# Fitting a minibinder to phage tail assembly chaperone G

The surface this binder covers on its target, phage tail assembly chaperone G from Bacillaceae, is made of helices and neighbouring loops, with leucine, valine and alanine lying beside charged and polar side chains. The binder, 67 residues long, lays two helices across it. Every structure and every change in binding described here is computed, not measured.

Target sequence: MTQKRITIKLWSDAEQKEKTYVAPRTSAKTLLDALRLNKKAEDTVEDLEKSIKVLEEQIKFMVDIFGKQFTYDEFFEGLQSFEISGEISRVLAEVVGYKKIDEEDPDFLQPTETGATSEQ

Starting binder: SREIIKIYLQRAQDFLAVFEDARRRYAAMREEAGDGERELIDEILRLLSENIDAKEKRIASYKAALS

The two are predicted to dock like this:
């Protein structure tokens, strides 16, 4: 039984191929930051200038979730424009709702550096 | 258009379900948690509730637009 990890596929112009990245373990800090940022996005959806700034913050957060394996520009250019918000939402849903604690098994609470008291 | 709003409504409802499921799971974990864990879980639950409330308002807005 293998651990399900958060992944993303980005097109690389430099390599002329699609690359798959796997997020390192998700921490409780990542979960808290994801929730805070998503609420901010909801609160600003009707203000164009603020919405653009929040989108930039969301892309920076995506880079952080994936351990900086790709840059802001590589994320932004590696997806088609209509894919960007969808991929951000999908990754957020996986951070928040899937299972959280870095575990393939349905066991959600682990005594590790994710979600566990010893980490937090 | 009406079709676009229906798409956004479905996406918002799917997202709400994700947040509600997470809230249930963290509430259950809270019952077995020690003091330090409980404090962290309470913050997660607070943020989940804030996101749920925001998404519920969004859903109501979409439903009103379709009526």
């Amino acid at each position: 039984m293998t651990q399900k990890r958060i992944t993303i596929k980005l097109w690389s112009d430099a390599e002329q191929k699609e690359k798959t990245y796997v997020a390192p373990r998700t921490s409780a800090k990542t979960l808290l930051d994801a929730l805070r940022l998503n609420k901010k996005a909801e609160d600003t959806v009707e203000d164009l200038e603020k919405s653009i700034k929040v989108l930039e913050e969301q892309i920076k957060f995506m880079v952080d979730i994936f351990g900086k394996q790709f840059t802001y520009d590589e994320f932004f250019e590696g997806l088609q424009s209509f894919e960007i918000s969808g991929e951000i939402s999908r990754v957020l849903a996986e951070v928040v709702g899937y299972k959280k604690i870095d575990e393939e098994d349905p066991d959600f609470l682990q005594p590790t550096e994710t979600g566990a008291t010893s980490e937090q | 258009s009406r079709e676009i709003i229906k798409i956004y409504l479905q996406r918002a409802q799917d997202f709400l379900a994700v947040f509600e499921d997470a809230r249930r799971r963290y509430a259950a974990m809270r019952e077995e948690a020690g003091d330090g864990e409980r404090e962290l879980i309470d913050e997660i639950l607070r943020l989940l509730s804030e996101n749920i409330d925001a998404k519920e308002k969004r859903i109501a807005s979409y439903k009103a637009a379709l009526s």

Each variant is made by editing the template, the best binder so far, which at first is the starting binder.

## Tyrosine in place of Phe19, glutamate in place of Met29, aspartate in place of Glu43, serine in place of Ala54

Does this variant gain or lose affinity? It is predicted to lose affinity, so the template stays.

The shorter Asp43 gives up the salt bridge to target Arg36, Glu29 loses methionine's packing against target Phe108 and Leu109, and Ser54 only grazes target Glu42. Tyr19 gains a hydrogen bond to target Asn38 while binder Asn51 loses its own, which suggests competition. No single edit can be blamed.

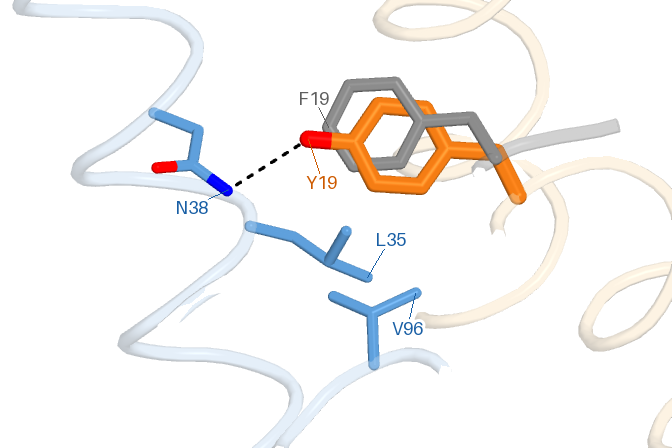
Tyrosine (new, orange) in place of Phe19 (old, gray), with target Leu35, Asn38 and Val96 in blue. Here and below, any dashes link polar atoms that lie close in one sampled model; the text counts only contacts that most of the models share.

## Alanine in place of Leu40

Does alanine here hurt or help binding? Neither, by prediction, and the template keeps leucine.

Leu40, on the second helix, rests against target Ala28 and Gln120, while the small alanine makes no lasting contact. That packing apparently contributes little.

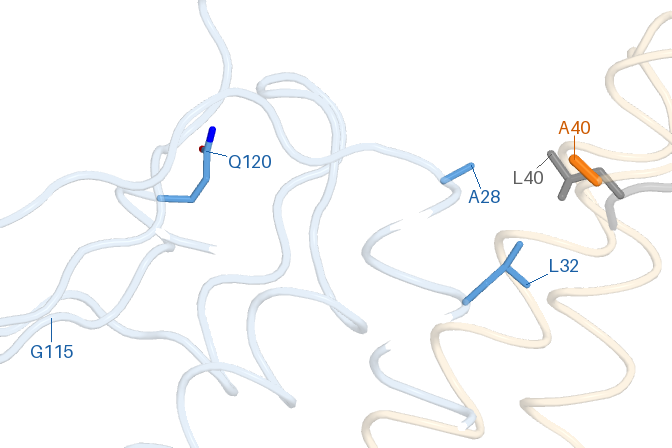
Alanine in place of Leu40, with target Ala28, Leu32 and Gln120.

## Leucine in place of Arg25, asparagine in place of Glu43, tryptophan in place of Leu47, arginine in place of Lys55

Is this variant affinity-enhancing, affinity-reducing or neutral? It is modelled as strongly affinity-reducing and is dropped.

The variant cannot be placed reliably, so its contacts are unknown. In the template, Leu47 lies against target Leu32, Leu35 and Arg36, and Glu43 pairs with that arginine. Tryptophan may be too bulky there, and asparagine lacks the charge for a salt bridge, but the other edits could also matter.

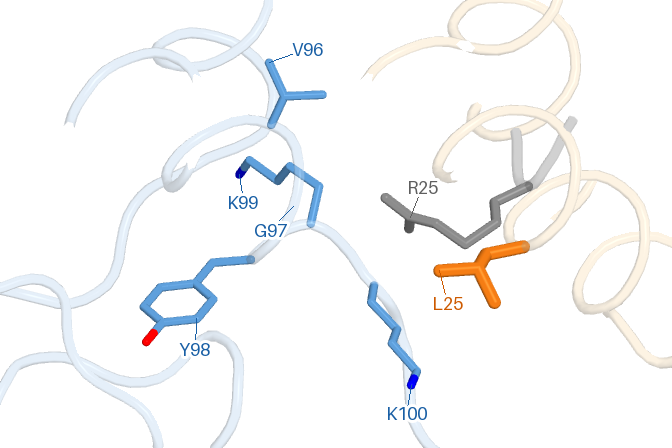
Leucine in place of Arg25, with target Val96 through Lys100.

## Tyrosine in place of Asn51

Does the Tyr51 variant bind less well than the template? Yes, it is predicted to bind far less well, and asparagine stays.

Asn51 hydrogen-bonds to target Asn38 and to the backbone of target Leu35 and Lys39. With tyrosine, no dependable binding arrangement emerges. A compact amide can both donate and accept hydrogen bonds close to a helix, where a long aromatic side chain probably cannot fit.

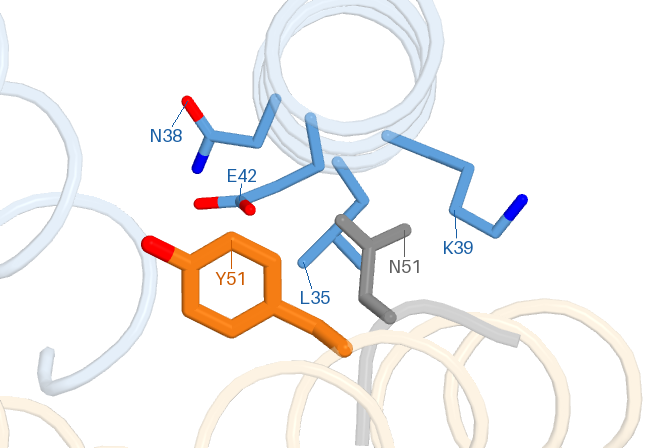
Tyrosine in place of Asn51, with target Leu35, Asn38, Lys39 and Glu42.

## Arginine in place of Glu50

What is the effect of this charge reversal on binding? The computed effect is neutral, leaving the template unchanged.

Glu50 lies against target Lys39, and arginine brings a like charge near that lysine. Flexible, exposed side chains may soften the repulsion, or a new contact between binder Glu37 and target Leu109 may offset it.

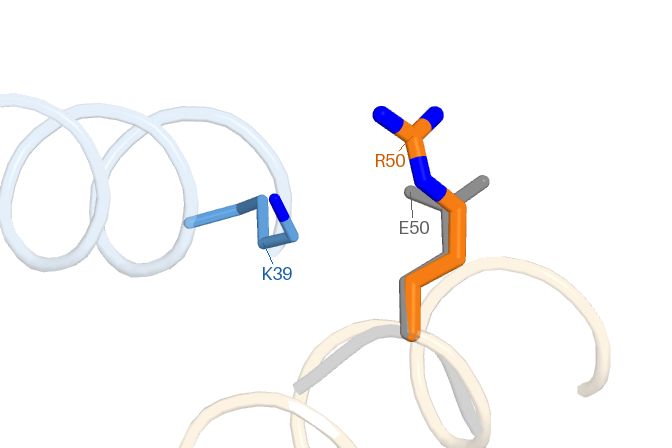
Arginine in place of Glu50, with target Lys39.

## Serine in place of Phe19, tryptophan in place of Ala22, leucine in place of Glu37, isoleucine in place of Leu47

Is affinity gained or lost with these edits? A large loss is predicted, and none is kept.

In the template, Phe19 and Ala22 both meet target Val96. Shrinking one and greatly enlarging the other may spoil that fit, and isoleucine's different branching may disturb packing at position 47. These remain guesses, because the variant's position on the target is uncertain.

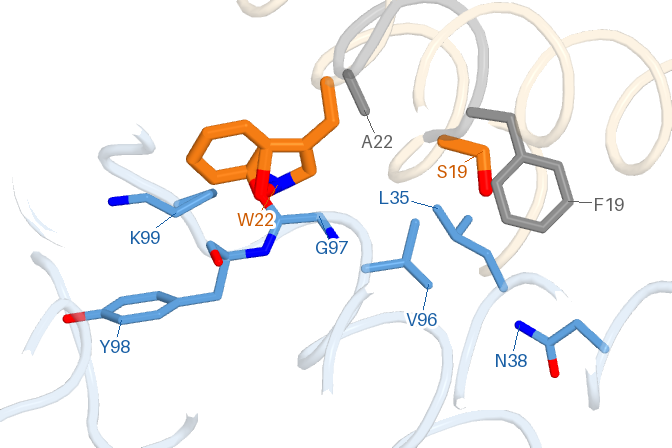
Tryptophan in place of Ala22 and serine in place of Phe19, with target Leu35, Asn38, Val96 and Tyr98.

## Proline in place of Arg25

Does proline here help or hurt? Neither: modelled binding is about the same, and the template stands.

Arginine's hydrogen bond to the backbone of target Gly97 gives way to proline's contact with target Glu103. Binder Tyr26 also reaches target Lys99, and binder Glu37 and Leu40 reach target Leu109. Proline usually strains a helix, so the added packing may be compensating.

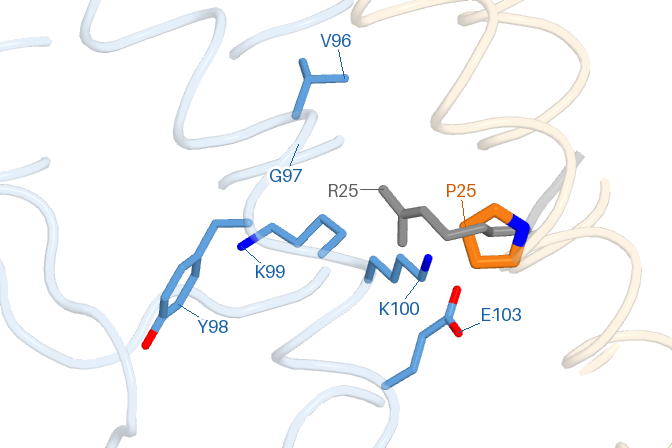
Proline in place of Arg25, with target Gly97, Lys99 and Glu103.

## Phenylalanine in place of Ile44

Does the Phe44 variant class as affinity-enhancing, affinity-reducing or neutral? It is affinity-reducing in the prediction, so isoleucine remains.

Ile44 sits against target Leu31 and Leu32. Phenylalanine keeps both and adds target Ala28, but binder Asn51 loses its packing against target Lys39. The ring may nudge the second helix out of its best fit despite touching more surface.

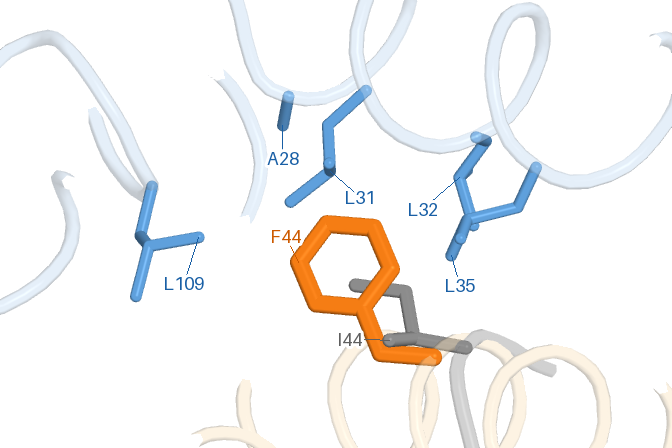
Phenylalanine in place of Ile44, with target Ala28, Leu31 and Leu32.

## Glutamine in place of Arg25

Does the Gln25 variant bind less well than the template? No, it is predicted to bind better, and it becomes the template.

Glutamine gives up the hydrogen bond to the backbone of target Gly97 and only brushes target Lys99, while binder Leu40 and Ile41 gain packing against target Leu109. The benefit may come from that packing, or from removing a positive charge near target lysines without proline's cost to the helix.

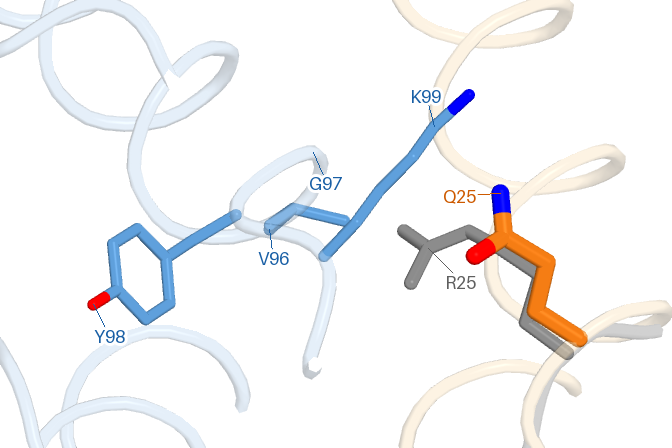
Glutamine in place of Arg25, with target Val96 through Lys99.

## Phenylalanine in place of Gln25

What effect does phenylalanine here have on binding? The predicted effect is neutral, so glutamine is retained.

The ring settles against target Lys99, which glutamine hardly reaches, but binder Phe19 loses contact with target Leu35. The gain and loss may cancel.

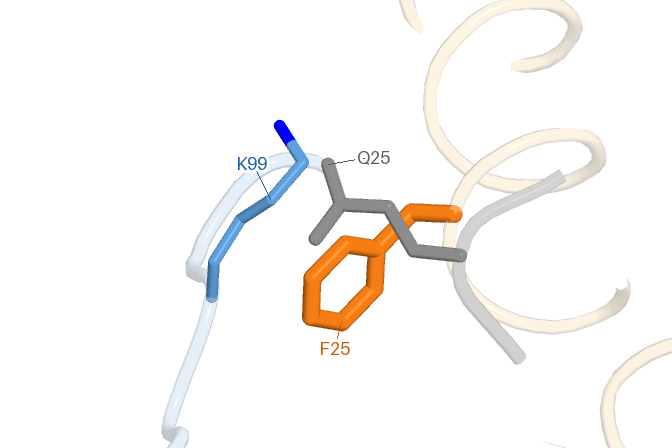
Phenylalanine in place of Gln25, with target Lys99.

## Methionine in place of Gln25, arginine in place of Tyr26, methionine in place of Ile41, glycine in place of Leu47

Does this combination gain or lose affinity? It loses computed affinity and is set aside.

Met25 meets target Lys99, and Arg26 trades target Leu31 and Phe108 for target Ile101 and a hydrogen bond to the backbone of target Tyr98. However, Met41 lets go of target Leu109, and Gly47 loses nearly all of leucine's packing. Glycine, which also weakens helices, is a plausible but unproven cause.

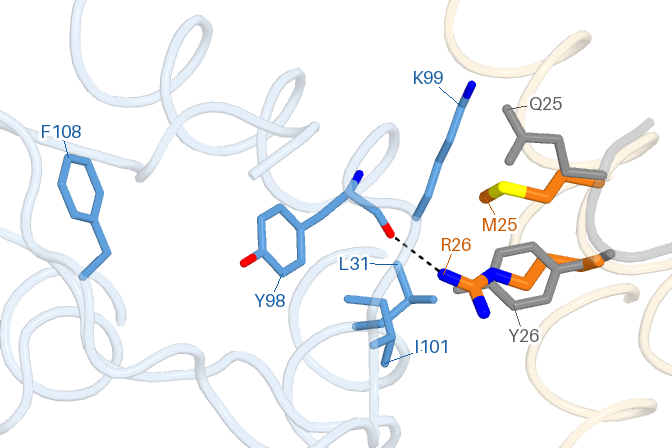
Arginine in place of Tyr26 and methionine in place of Gln25, with target Leu31, Tyr98, Lys99, Ile101 and Phe108.

## Leucine in place of Arg11, tyrosine in place of Leu40, glutamate in place of Leu47, valine in place of Glu50

Do these edits hurt or help binding? They are predicted to hurt greatly, and the template stays.

Leu11 loses arginine's contact with target Ser89, Tyr40 merely skims target Leu109 and Pro111, and Val50 still meets target Lys39. Glu47 keeps leucine's neighbours and adds a salt bridge to target Arg36. Holding a charge against target Leu32 and Leu35 may cost more than that bridge returns, though the edit is not tested alone.

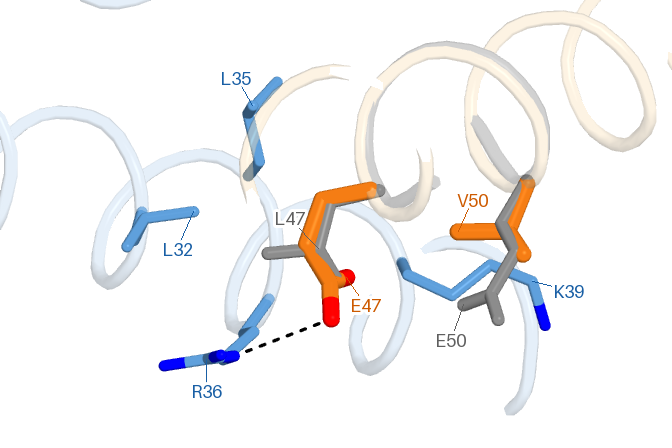
Glutamate in place of Leu47 and valine in place of Glu50, with target Leu32, Leu35, Arg36 and Lys39.

## Tyrosine in place of Ile44

Is tyrosine here affinity-enhancing, affinity-reducing or neutral? It is computed to be sharply affinity-reducing and is not kept.

Tyrosine touches target Leu35 as well as Leu31 and Leu32, but binder Val18, Tyr26 and Leu40 lose target Val96, Phe108 and Leu109, respectively. As with phenylalanine, a ring here seems to disturb the fit elsewhere, and a hydroxyl among leucines may add to the penalty.

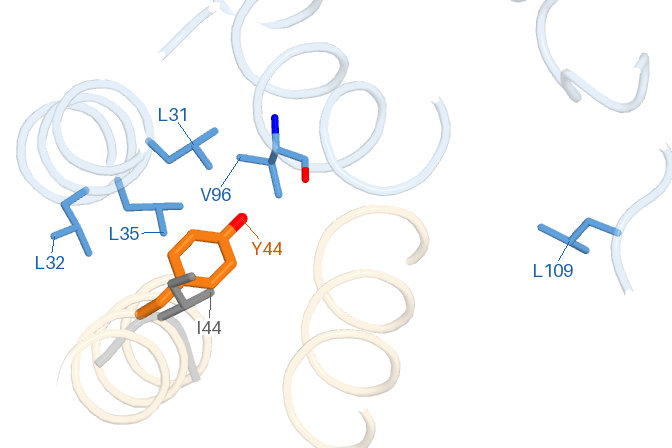
Tyrosine in place of Ile44, with target Leu31, Leu32, Leu35, Val96 and Leu109.

## Glutamate in place of Met29

Does the Glu29 variant bind less well than the template? No, its predicted binding is better, and it becomes the template.

Methionine touches target Leu109. Glutamate instead hydrogen-bonds to target Tyr98 and the backbone of target Ile101, resting against both and target Lys100. Binder Ala22 and Gln25 also meet target Tyr98, though some packing elsewhere is lost. The carboxylate seems to suit this loop's polar groups. The same edit makes no lasting contact in the first variant, so its value probably depends on the surrounding residues.

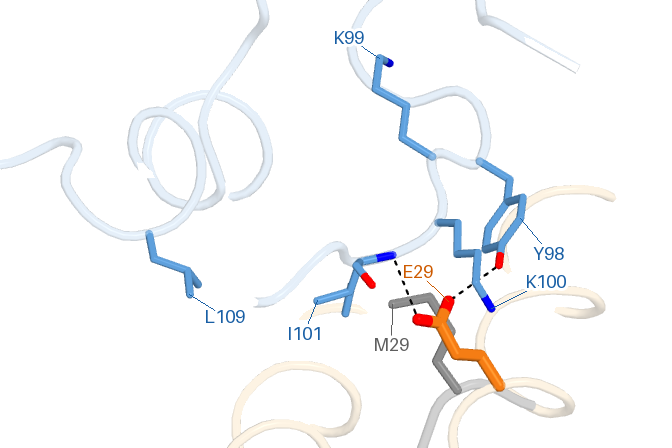
Glutamate in place of Met29, with target Tyr98, Lys100, Ile101 and Leu109.

## Threonine in place of Phe19, methionine in place of Glu29, histidine in place of Glu37, methionine in place of Ile44

What is the effect of these edits on binding? The modelled effect is negative, and the template holds.

Met29 returns to target Phe108 and Leu109, giving up glutamate's hydrogen bonds, and binder Ala22, Gln25 and Tyr26 leave target Tyr98. Thr19 scarcely reaches target Val96, His37 makes only glancing contacts, and Met44 adds target Leu32. Releasing the loop may explain the loss, but the edits cannot be separated.

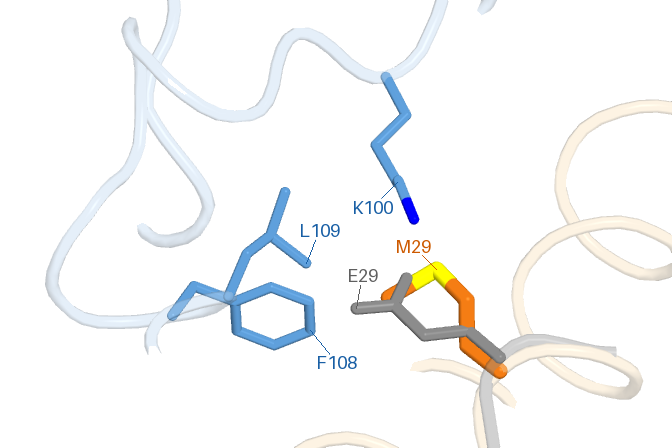
Methionine in place of Glu29, with the old binder overlaid on the new pose beside target Lys100, Phe108 and Leu109.

## Isoleucine in place of Glu29

Does the Ile29 variant gain or lose affinity? It is expected to lose affinity, so glutamate stays.

Isoleucine's side chain cannot hydrogen-bond to target Tyr98 or Ile101, and it only grazes target Lys100 and Leu109. The binder shifts, and its Phe15 leaves target Asn38 and Leu92. A new salt bridge from binder Asp21 to target Lys99 apparently falls short of compensating, which supports a polar role for position 29.

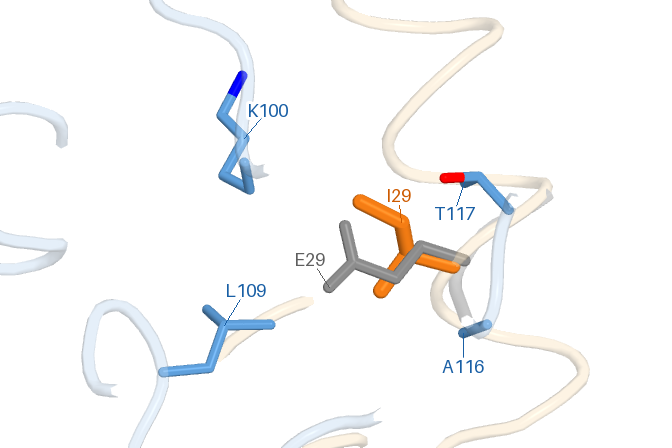
Isoleucine in place of Glu29, with the old binder overlaid on the new pose beside target Lys100 and Leu109.

## Serine in place of Ala12, leucine in place of Phe19, phenylalanine in place of Gln25, asparagine in place of Ser49

Does this set of edits hurt or help binding? It is predicted to help, and all four are carried forward.

Phe25 lies against target Lys99 and Ile101, whereas glutamine meets target Tyr98. The smaller Leu19 only brushes target Leu35 and Val96, and positions 12 and 49 have no lasting target contact before or after. Binder Val18, Tyr26 and Ile44 gain target Val96, Leu31 and Leu32, respectively, while binder Ala22 and Tyr26 leave target Tyr98. Better hydrophobic packing may be responsible, but no edit earns the credit, and Phe25 alone is neutral on an earlier template.

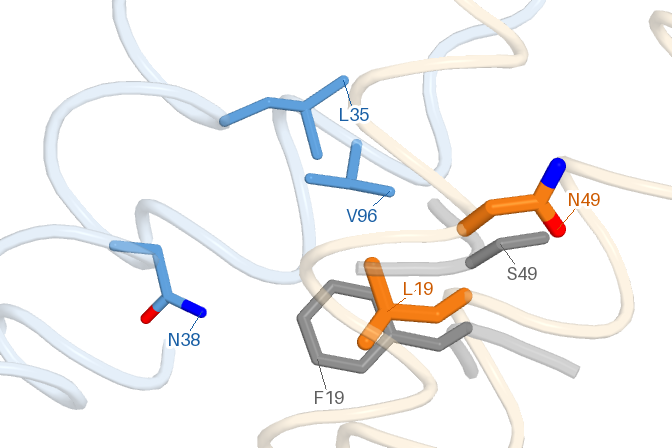
Leucine in place of Phe19 and asparagine in place of Ser49, with target Leu35, Asn38 and Val96.

## The resulting binder

That variant is the best overall and is predicted to bind far better than the starting binder, with a confidently modelled interface. Its new residues are Ser12, Leu19, Phe25, Glu29 and Asn49.

Final binder: SREIIKIYLQRSQDFLAVLEDARRFYAAEREEAGDGERELIDEILRLLNENIDAKEKRIASYKAALS

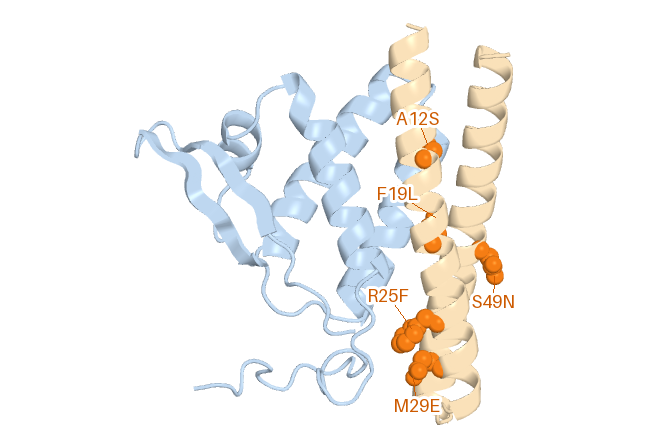
The whole final complex, with the target pale blue, the binder pale orange and the side chains that differ from the start as orange spheres.

## What this target wants from a binder

On the binder's second helix, the predictions favor medium-sized aliphatic side chains, Ile44 and Leu47, against the patch formed by target Leu31, Leu32 and Leu35. They also favor a compact amide at position 51, hydrogen-bonded to target Asn38 and the nearby backbone. Salt bridges flank this core, from binder Glu43 to target Arg36 and from binder Lys55 and Arg58 to target Glu42, though none is tested alone.

On the first helix, Phe15, Val18 and Tyr26 supply hydrophobic packing. Facing the target loop from Tyr98 to Ile101, the predictions favor glutamine or phenylalanine over arginine at position 25. At position 29 they favor glutamate over methionine or isoleucine, although in the final binder it keeps only its packing against target Ile101. Binder positions 40 and 50 each tolerate the one edit tried there alone.

The predictions argue most clearly against aromatic rings at binder position 44 and tyrosine at 51. Replacing Leu47 also looks risky, since every variant that does so loses predicted affinity, though always alongside other edits.